Side-chain swaps in a minibinder against an archaeal SCP2 domain

The site posed a mixed chemical problem: methionines, leucines and other nonpolar groups lay among many glutamates and aspartates. A binder had to cover a greasy surface while accommodating negative charges that are costly to remove from water. The target was an SCP2 domain-containing protein from Candidatus Lokiarchaeota archaeon, and the starting design was a helical minibinder of 63 residues.

Target sequence: MGILDEIKSKLDVYKKASLENEGLKEEFEDMAMLDMDFLGQIILSDANAKLWLKFKEGKIDYGEGEINNPTLTFTTNLATFKGIIFGEVEISSAHEAGDVAFDGEPEILMDFQAITSVINEFLLN

Starting binder sequence: MTKEEKKGLWVLRFYKKQIAKAGLGEPPKELKEAMEELKKAPESKEKRIRLKKAYVKWINANR

A model of the two together, with the target as the first chain:
């Protein structure tokens, strides 16, 4: 299984947890009430691949390809993005190291980071 | 309370938990000041961003 397949498998877990984990659903409902929504475009340069990741109404969804009007765009590589979604790499550290480029409001980047931190806490893996 | 104030308080709660989980002992003055500034003005987007930056700086310095 390649790194892209591992990323997609983890995003499937994210999506399923946002629908089925009661503790996570409660936390995500609070975050949604605080307008912490985002629509993220992920560009994986070393794989010549694009993903999108959405948090809206307390739920996570994702897919392949381009999406219109993203609120945040990440340009990164497979290993770095895998580390981010597995909770092993902190996004701002990766950005300072030059491993991630982003376009979007800094607060939306914080919202993305908060959402990934919360979900990895609940999943423990 | 306004939505912006609620978001500021949520951010404070979130980063307090992250600091405790980091296990790095007492946070530096810059981080403590950023938290106090946000407490005084929880509606401030600028102070939410300042707090995040101070936290990231601390974590990176102690990796």
């Amino acid at each position: 299984m390649g790194i892209l397949d591992e990323i997609k498998s983890k995003l499937d877990v994210y999506k399923k947890a946002s629908l089925e984990n009661e503790g996570l659903k409660e936390e995500f409902e609070d975050m949604a009430m605080l307008d912490m929504d985002f629509l993220g475009q992920i560009i994986l340069s070393d794989a010549n691949a694009k993903l999108w990741l959405k948090f809206k109404e307390g739920k996570i969804d994702y897919g392949e390809g381009e999406i219109n009007n993203p609120t945040l765009t990440f340009t990164t590589n497979l290993a770095t993005f895998k580390g981010i979604i597995f909770g092993e790499v902190e996004i701002s550290s990766a950005h300072e190291a030059g491993d991630v480029a982003f376009d979007g409001e800094p607060e939306i980047l914080m919202d993305f980071q908060a959402i990934t931190s919360v979900i990895n806490e609940f999943l423990l893996n | 309370m306004t939505k912006e104030e609620k978001k500021g308080l949520w951010v404070l709660r979130f980063y307090k938990k992250q600091i405790a989980k980091a296990g790095l002992g007492e946070p530096p003055k810059e981080l403590k000041e950023a938290m106090e500034e946000l407490k005084k003005a929880p509606e401030s987007k600028e102070k939410r961003i300042r707090l995040k930056k101070a936290y990231v700086k601390w974590i990176n310095a102690n990796r």

All structures and outcomes were computed, and none was measured experimentally. Each design carried one swap in the binder and was compared with the incumbent, the best design up to that point.

1. Arg48Tyr replaced a positive side chain on helix 3 with an aromatic one. The starting binder could not be placed reliably on the target, so Arg48 had no assignable partners. The design ranked about the same and was not kept. Its placement was also uncertain.

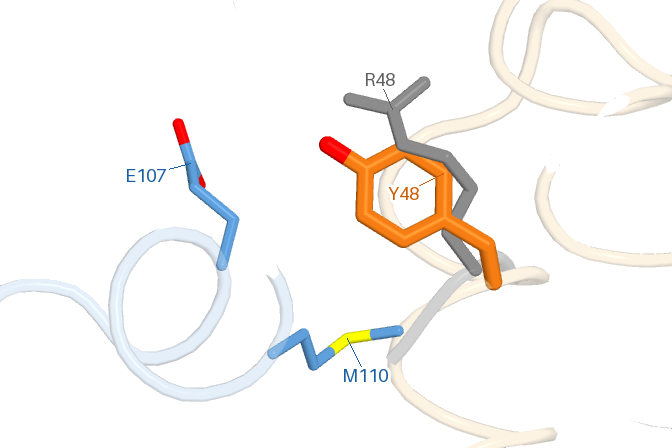
Arg48Tyr, with the old side chain in gray, the new one in orange, and target Glu107 and Met110 in blue. Each close-up shows one of several predicted models, with close polar atoms joined by dashes; only those that persist from model to model count as bonds in the text.

2. Trp10Tyr put a smaller aromatic ring on helix 1 of the starting binder, where the contacts of Trp10 were unknown. Predicted binding was essentially unchanged, and the incumbent stayed. With neither version docked convincingly, the comparison said little about which ring suited the target.

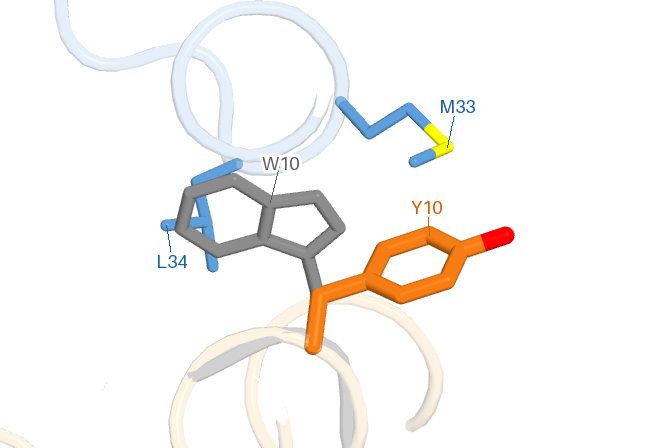
Trp10Tyr with target Met33 and Leu34, the old binder superimposed on the new pose.

3. Lys7Leu exchanged a helix 1 lysine, which had no established partners, for a nonpolar residue. The design ranked worse and was dropped. No dependable binding mode emerged to explain this, although losing a positive charge may have been unfavorable against so acidic a site.

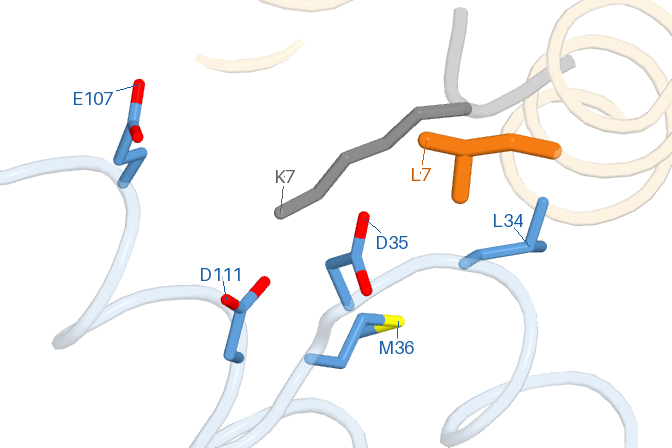
Lys7Leu with target Leu34, Asp35, Met36, Glu107 and Asp111.

4. Tyr15Asp substituted a short acid for a helix 1 aromatic whose contacts were likewise undefined. Predicted affinity was lower, so Tyr15 remained. The complex was still unresolved, and either the missing ring or the added negative charge could have been responsible.

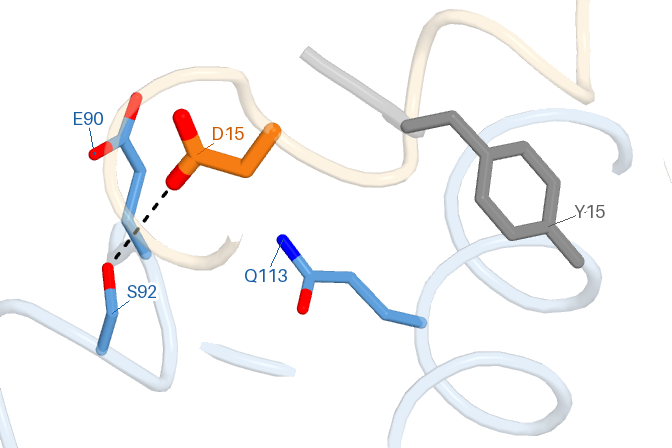
Tyr15Asp with target Glu90, Ser92 and Gln113, the old binder superimposed on the new pose.

5. Lys53Trp introduced a large aromatic on helix 3 in place of a lysine with no assignable contacts. This design was a better predicted binder and became the incumbent. It adopted a defined position, with Trp53 lying against target Ser92 and Glu96. The broad, rigid indole probably offered a packing surface that the flexible lysine could not.

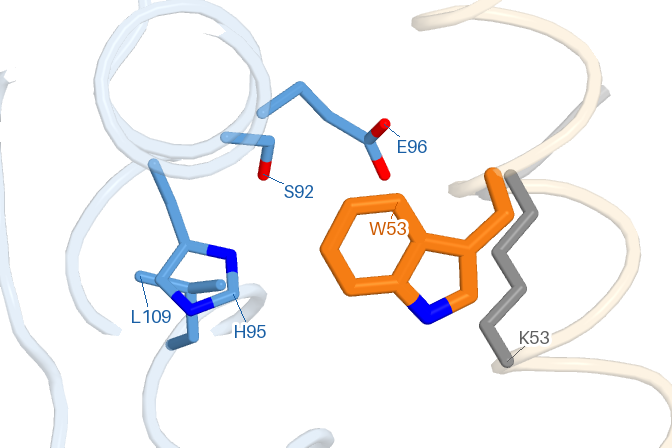
Lys53Trp with target Ser92, His95, Glu96 and Leu109.

6. Trp10Tyr was made again, now in the binder carrying Trp53, where Trp10 nestled among target Met31, Leu34, Met36 and Ala114. Predicted binding was weaker, and the swap was rejected. The variant could no longer be placed with confidence. Tyrosine was probably too small and polar for this patch, a cost that may have been hidden while the binder lacked a defined position.

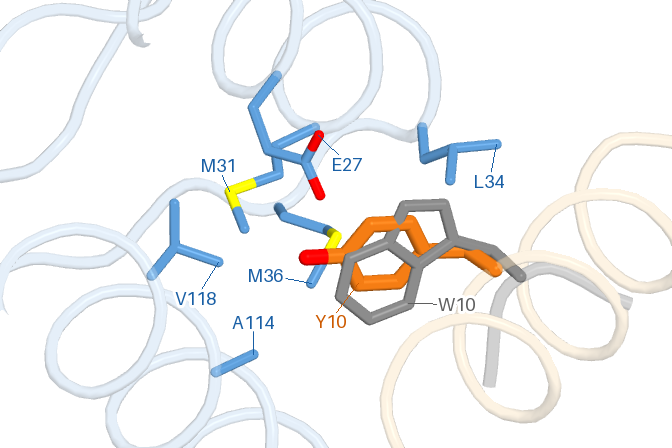
Trp10Tyr with target Glu27, Met31, Leu34, Met36, Ala114 and Val118.

7. Phe14Asn placed a small amide on helix 1, where the phenyl ring had rested on target Ala114 and Ser117. The design ranked worse than the incumbent. Its docking became uncertain, suggesting that a large nonpolar group was needed to cover these small target residues.

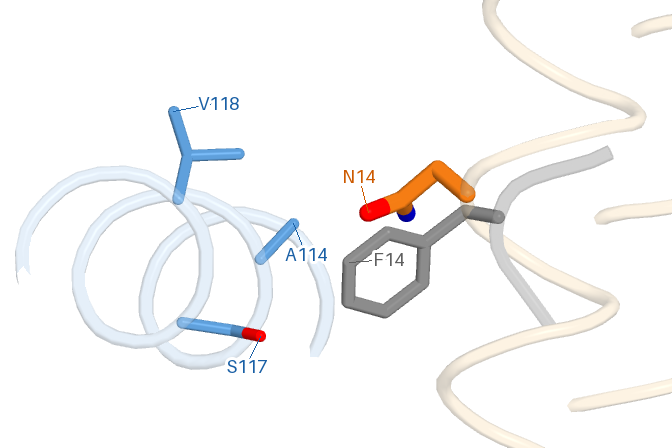
Phe14Asn with target Ala114, Ser117 and Val118.

8. Tyr15Ile exchanged a ring that touched target Met110 for a branched aliphatic side chain. The result was a poorer predicted binder, which was discarded. It had no settled orientation on the target. Since aspartate had also fared poorly here, the position seemed to favor an aromatic shape over nonpolar character alone.

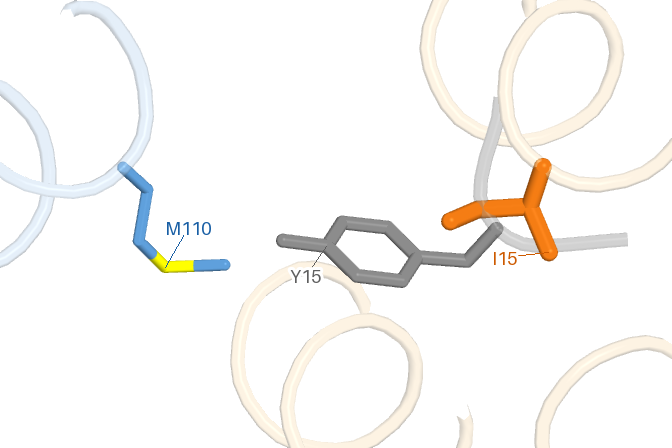
Tyr15Ile with target Met110.

9. Lys17Arg preserved the charge of a helix 1 residue that had made no consistent target contact. Predicted affinity was higher, and Arg17 joined Trp53 in the incumbent. The arginine formed a salt bridge with target Glu121, plausibly through the reach and multiple hydrogen-bond donors of its guanidinium group. Elsewhere, binder Gln18 and Asn60 gained hydrogen bonds to target Glu121 and Glu96, respectively, and binder Lys3 met target Leu34. Binder Arg13 lost its salt bridge to target Glu27, and binder Ile49 left target Glu107, so the benefit may have reflected a wider adjustment.

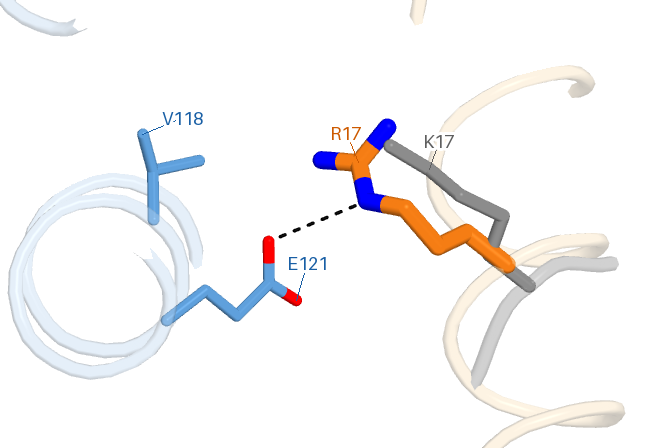
Lys17Arg with target Val118 and Glu121.

10. Gln18Lys added a positive charge on helix 1, where glutamine had hydrogen-bonded to target Glu121. The design ranked level with the incumbent and was not adopted. Lys18 instead formed a salt bridge with target Glu90, apparently trading one polar interaction for another of similar value.

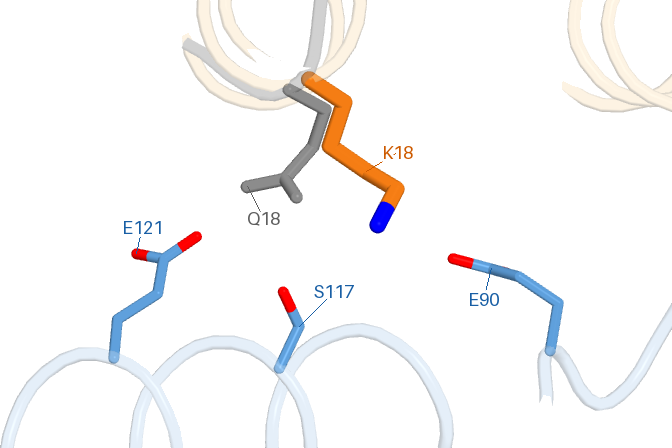
Gln18Lys with target Glu90, Ser117 and Glu121.

11. Phe14Thr replaced the ring covering target Ala114 and Ser117 with a short, branched alcohol. Predicted binding was far weaker, and Phe14 was retained. As with asparagine, no reliable complex was obtained. Both results pointed to a need for nonpolar bulk, and threonine's modest helix propensity may have added to the cost.

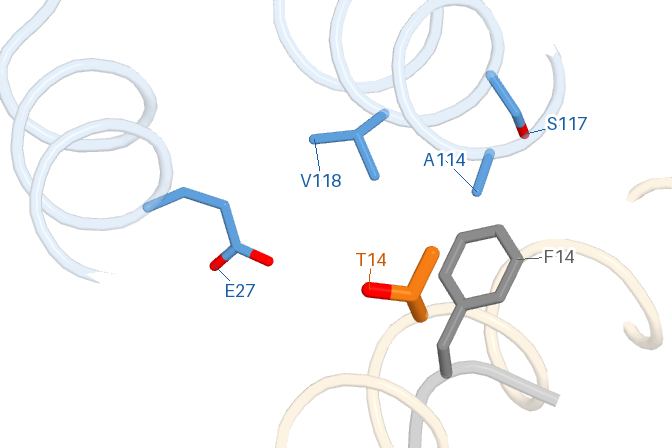
Phe14Thr with target Glu27, Ala114, Ser117 and Val118.

12. Lys45His altered a helix 3 residue that lay against target Glu107. The design ranked worse and was set aside. Its position on the target was too doubtful to assign contacts. Histidine, being shorter and mostly neutral, was probably a poorer companion for the glutamate.

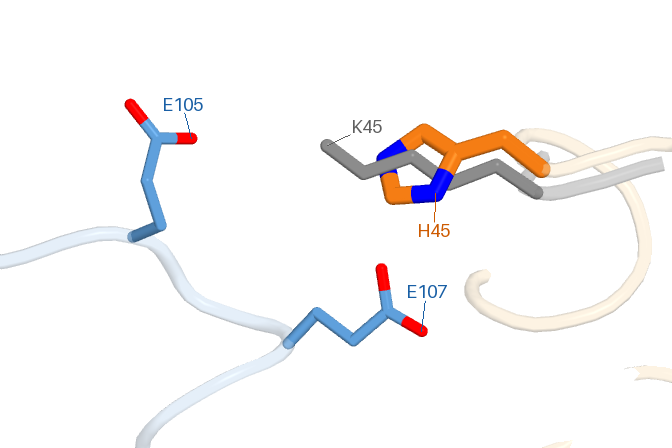
Lys45His with target Glu105 and Glu107.

13. Lys3His changed a residue near the start of helix 1 that touched target Leu34 and Asp35 and formed a salt bridge with the latter. Predicted affinity was lower, so Lys3 stayed. His3 still touched both residues and hydrogen-bonded to Asp35 and the Leu34 backbone, but the salt bridge disappeared, as did contact between binder Lys7 and target Met36. The new hydrogen bonds apparently did not repay those losses.

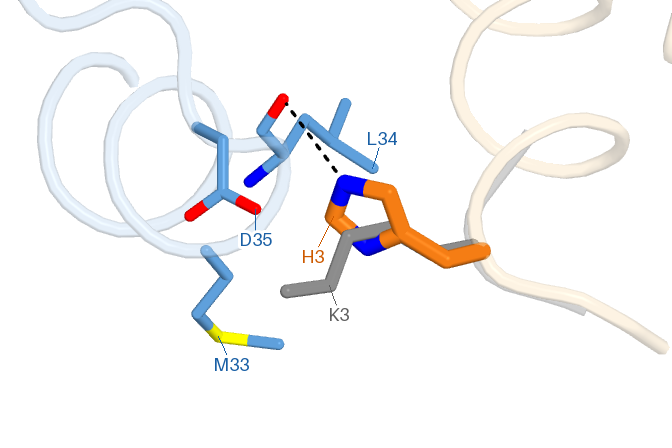
Lys3His with target Met33, Leu34 and Asp35.

14. Gln18Leu exchanged the amide that hydrogen-bonded to target Glu121 for a hydrocarbon of similar size. This design was a far poorer predicted binder and was rejected. It lacked a credible docking arrangement. Glutamine and lysine could both donate hydrogen bonds to nearby carboxylates, and leucine's inability to do so was the likely problem.

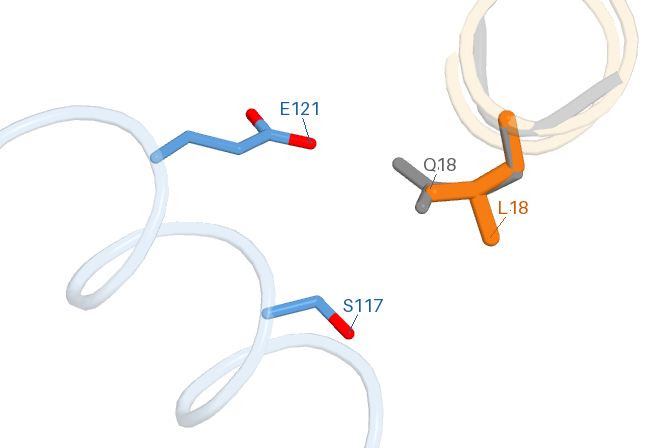
Gln18Leu with target Ser117 and Glu121, the variant superimposed on the earlier design's pose.

15. Gln18Phe put an aromatic ring in place of the same partner of target Glu121. The design ranked far worse, leaving the incumbent unchanged. Placement was again unreliable. With two differently shaped hydrophobes disfavored and lysine tolerated, polarity appeared to be the requirement here.

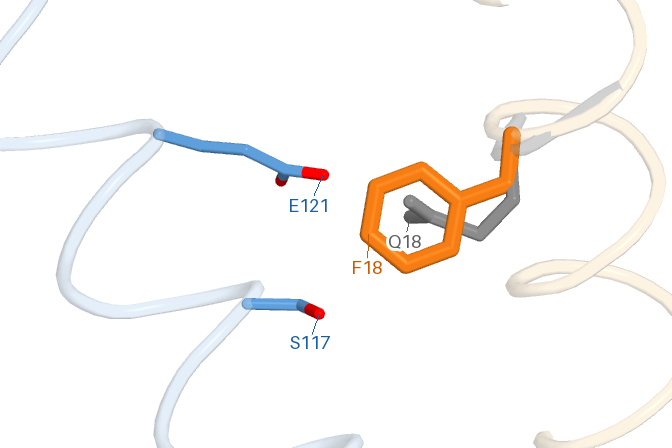
Gln18Phe with target Ser117 and Glu121, the variant superimposed on the earlier design's pose.

16. Ile49Val removed one carbon from a helix 3 side chain that only grazed target Pro106 and Met110. Predicted binding was weaker, and isoleucine was kept. Val49 made no persistent target contact, which suggested that even this light nonpolar packing had been useful.

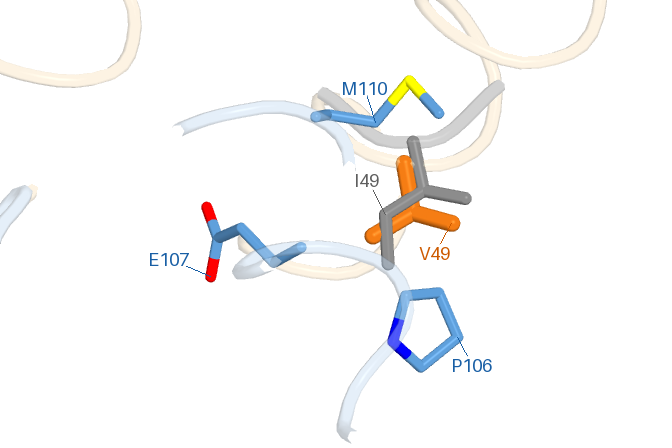
Ile49Val with target Pro106, Glu107 and Met110.

17. Lys52Met replaced a helix 3 lysine lying against target Met110 with an uncharged chain of similar length. Predicted affinity was far higher, and the design became the incumbent. Met52 contacted the same methionine, probably without the cost of drawing a charged amine out of water. Binder Val11 and Arg48 also came to rest on target Met110, and binder Lys45 gained a salt bridge with target Glu107, while binder Asn60 lost its hydrogen bond to target Glu96. The interface seemed to have closed around Met110.

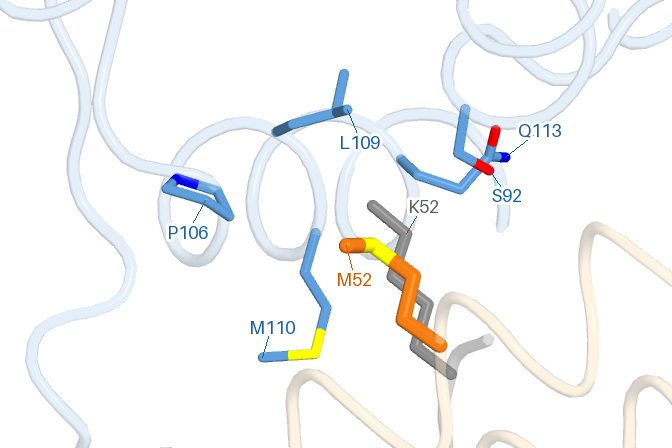
Lys52Met with target Ser92, Pro106, Leu109, Met110 and Gln113.

18. Tyr15Phe removed the hydroxyl from a ring that now only brushed target Met110. The design ranked about the same, and Tyr15 remained. Phe15 lay more fully against that methionine, with no evident benefit. Alongside the aspartate and isoleucine results, this implied that the ring mattered and the hydroxyl was dispensable.

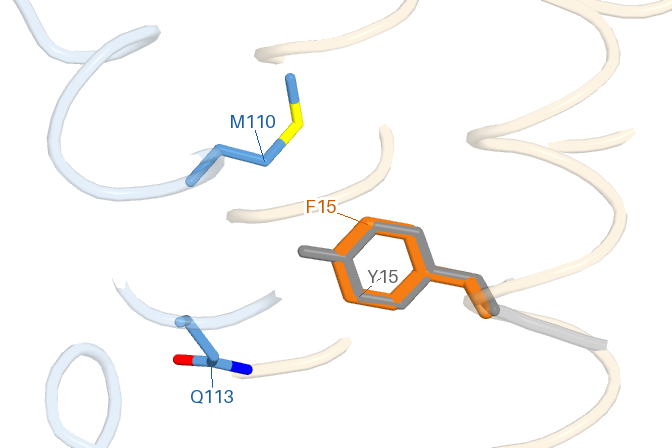
Tyr15Phe with target Met110 and Gln113.

19. Lys40Glu reversed a charge on helix 2, at a residue with no lasting target contact. Predicted binding was comparable to the incumbent's, and the swap was not carried forward. Glu40 also stayed clear of the target, which probably explained the tolerance, although binder Trp53 picked up a contact with target Glu96.

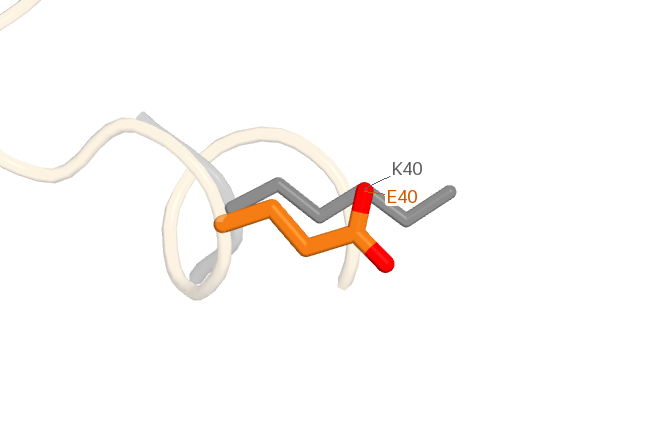
Lys40Glu, with no target residue close enough to be drawn.

The best design overall was design 17, carrying Lys17Arg + Lys52Met + Lys53Trp. It ranked far better than the starting binder and had a confidently predicted interface.

Final binder sequence: MTKEEKKGLWVLRFYKRQIAKAGLGEPPKELKEAMEELKKAPESKEKRIRLMWAYVKWINANR

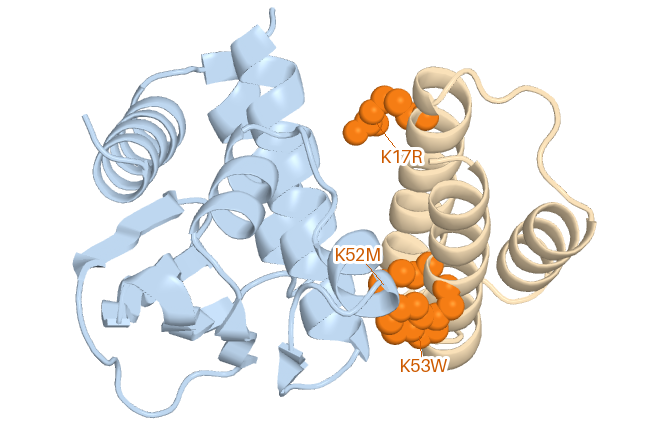
The whole final complex, with the target in pale blue, the binder in pale orange, and the side chains changed by Lys17Arg + Lys52Met + Lys53Trp as orange spheres.

The predictions favored a nonpolar center built from binder helices 1 and 3. On helix 1, Trp10 covered target Met31, Leu34, Met36, Ala114 and Val118 and hydrogen-bonded to target Glu27, while Phe14 lay over target Ala114 and Ser117. Both positions favored their large rings, and binder position 15 accepted tyrosine or phenylalanine. On helix 3, the preferred residues were an uncharged Met52 against target Met110, an Ile49 long enough to reach target Pro106, and a bulky Trp53, which ended up against target His95 and Leu109.

Around that center, the predictions favored positive or hydrogen-bonding side chains facing the target's acids. Binder Lys3 paired with target Asp35, Lys7 with target Glu107 and Asp111, and Lys45 and Arg48 with target Glu107. Binder Arg17, Gln18 and Lys21 converged on target Glu121, although position 21 was never varied. The changes to avoid were smaller or nonaromatic replacements for the central rings at positions 10 and 14, loss of the ring at 15, hydrophobes at 18, lysine at 52, and neutral substitutes for the lysines that faced carboxylates.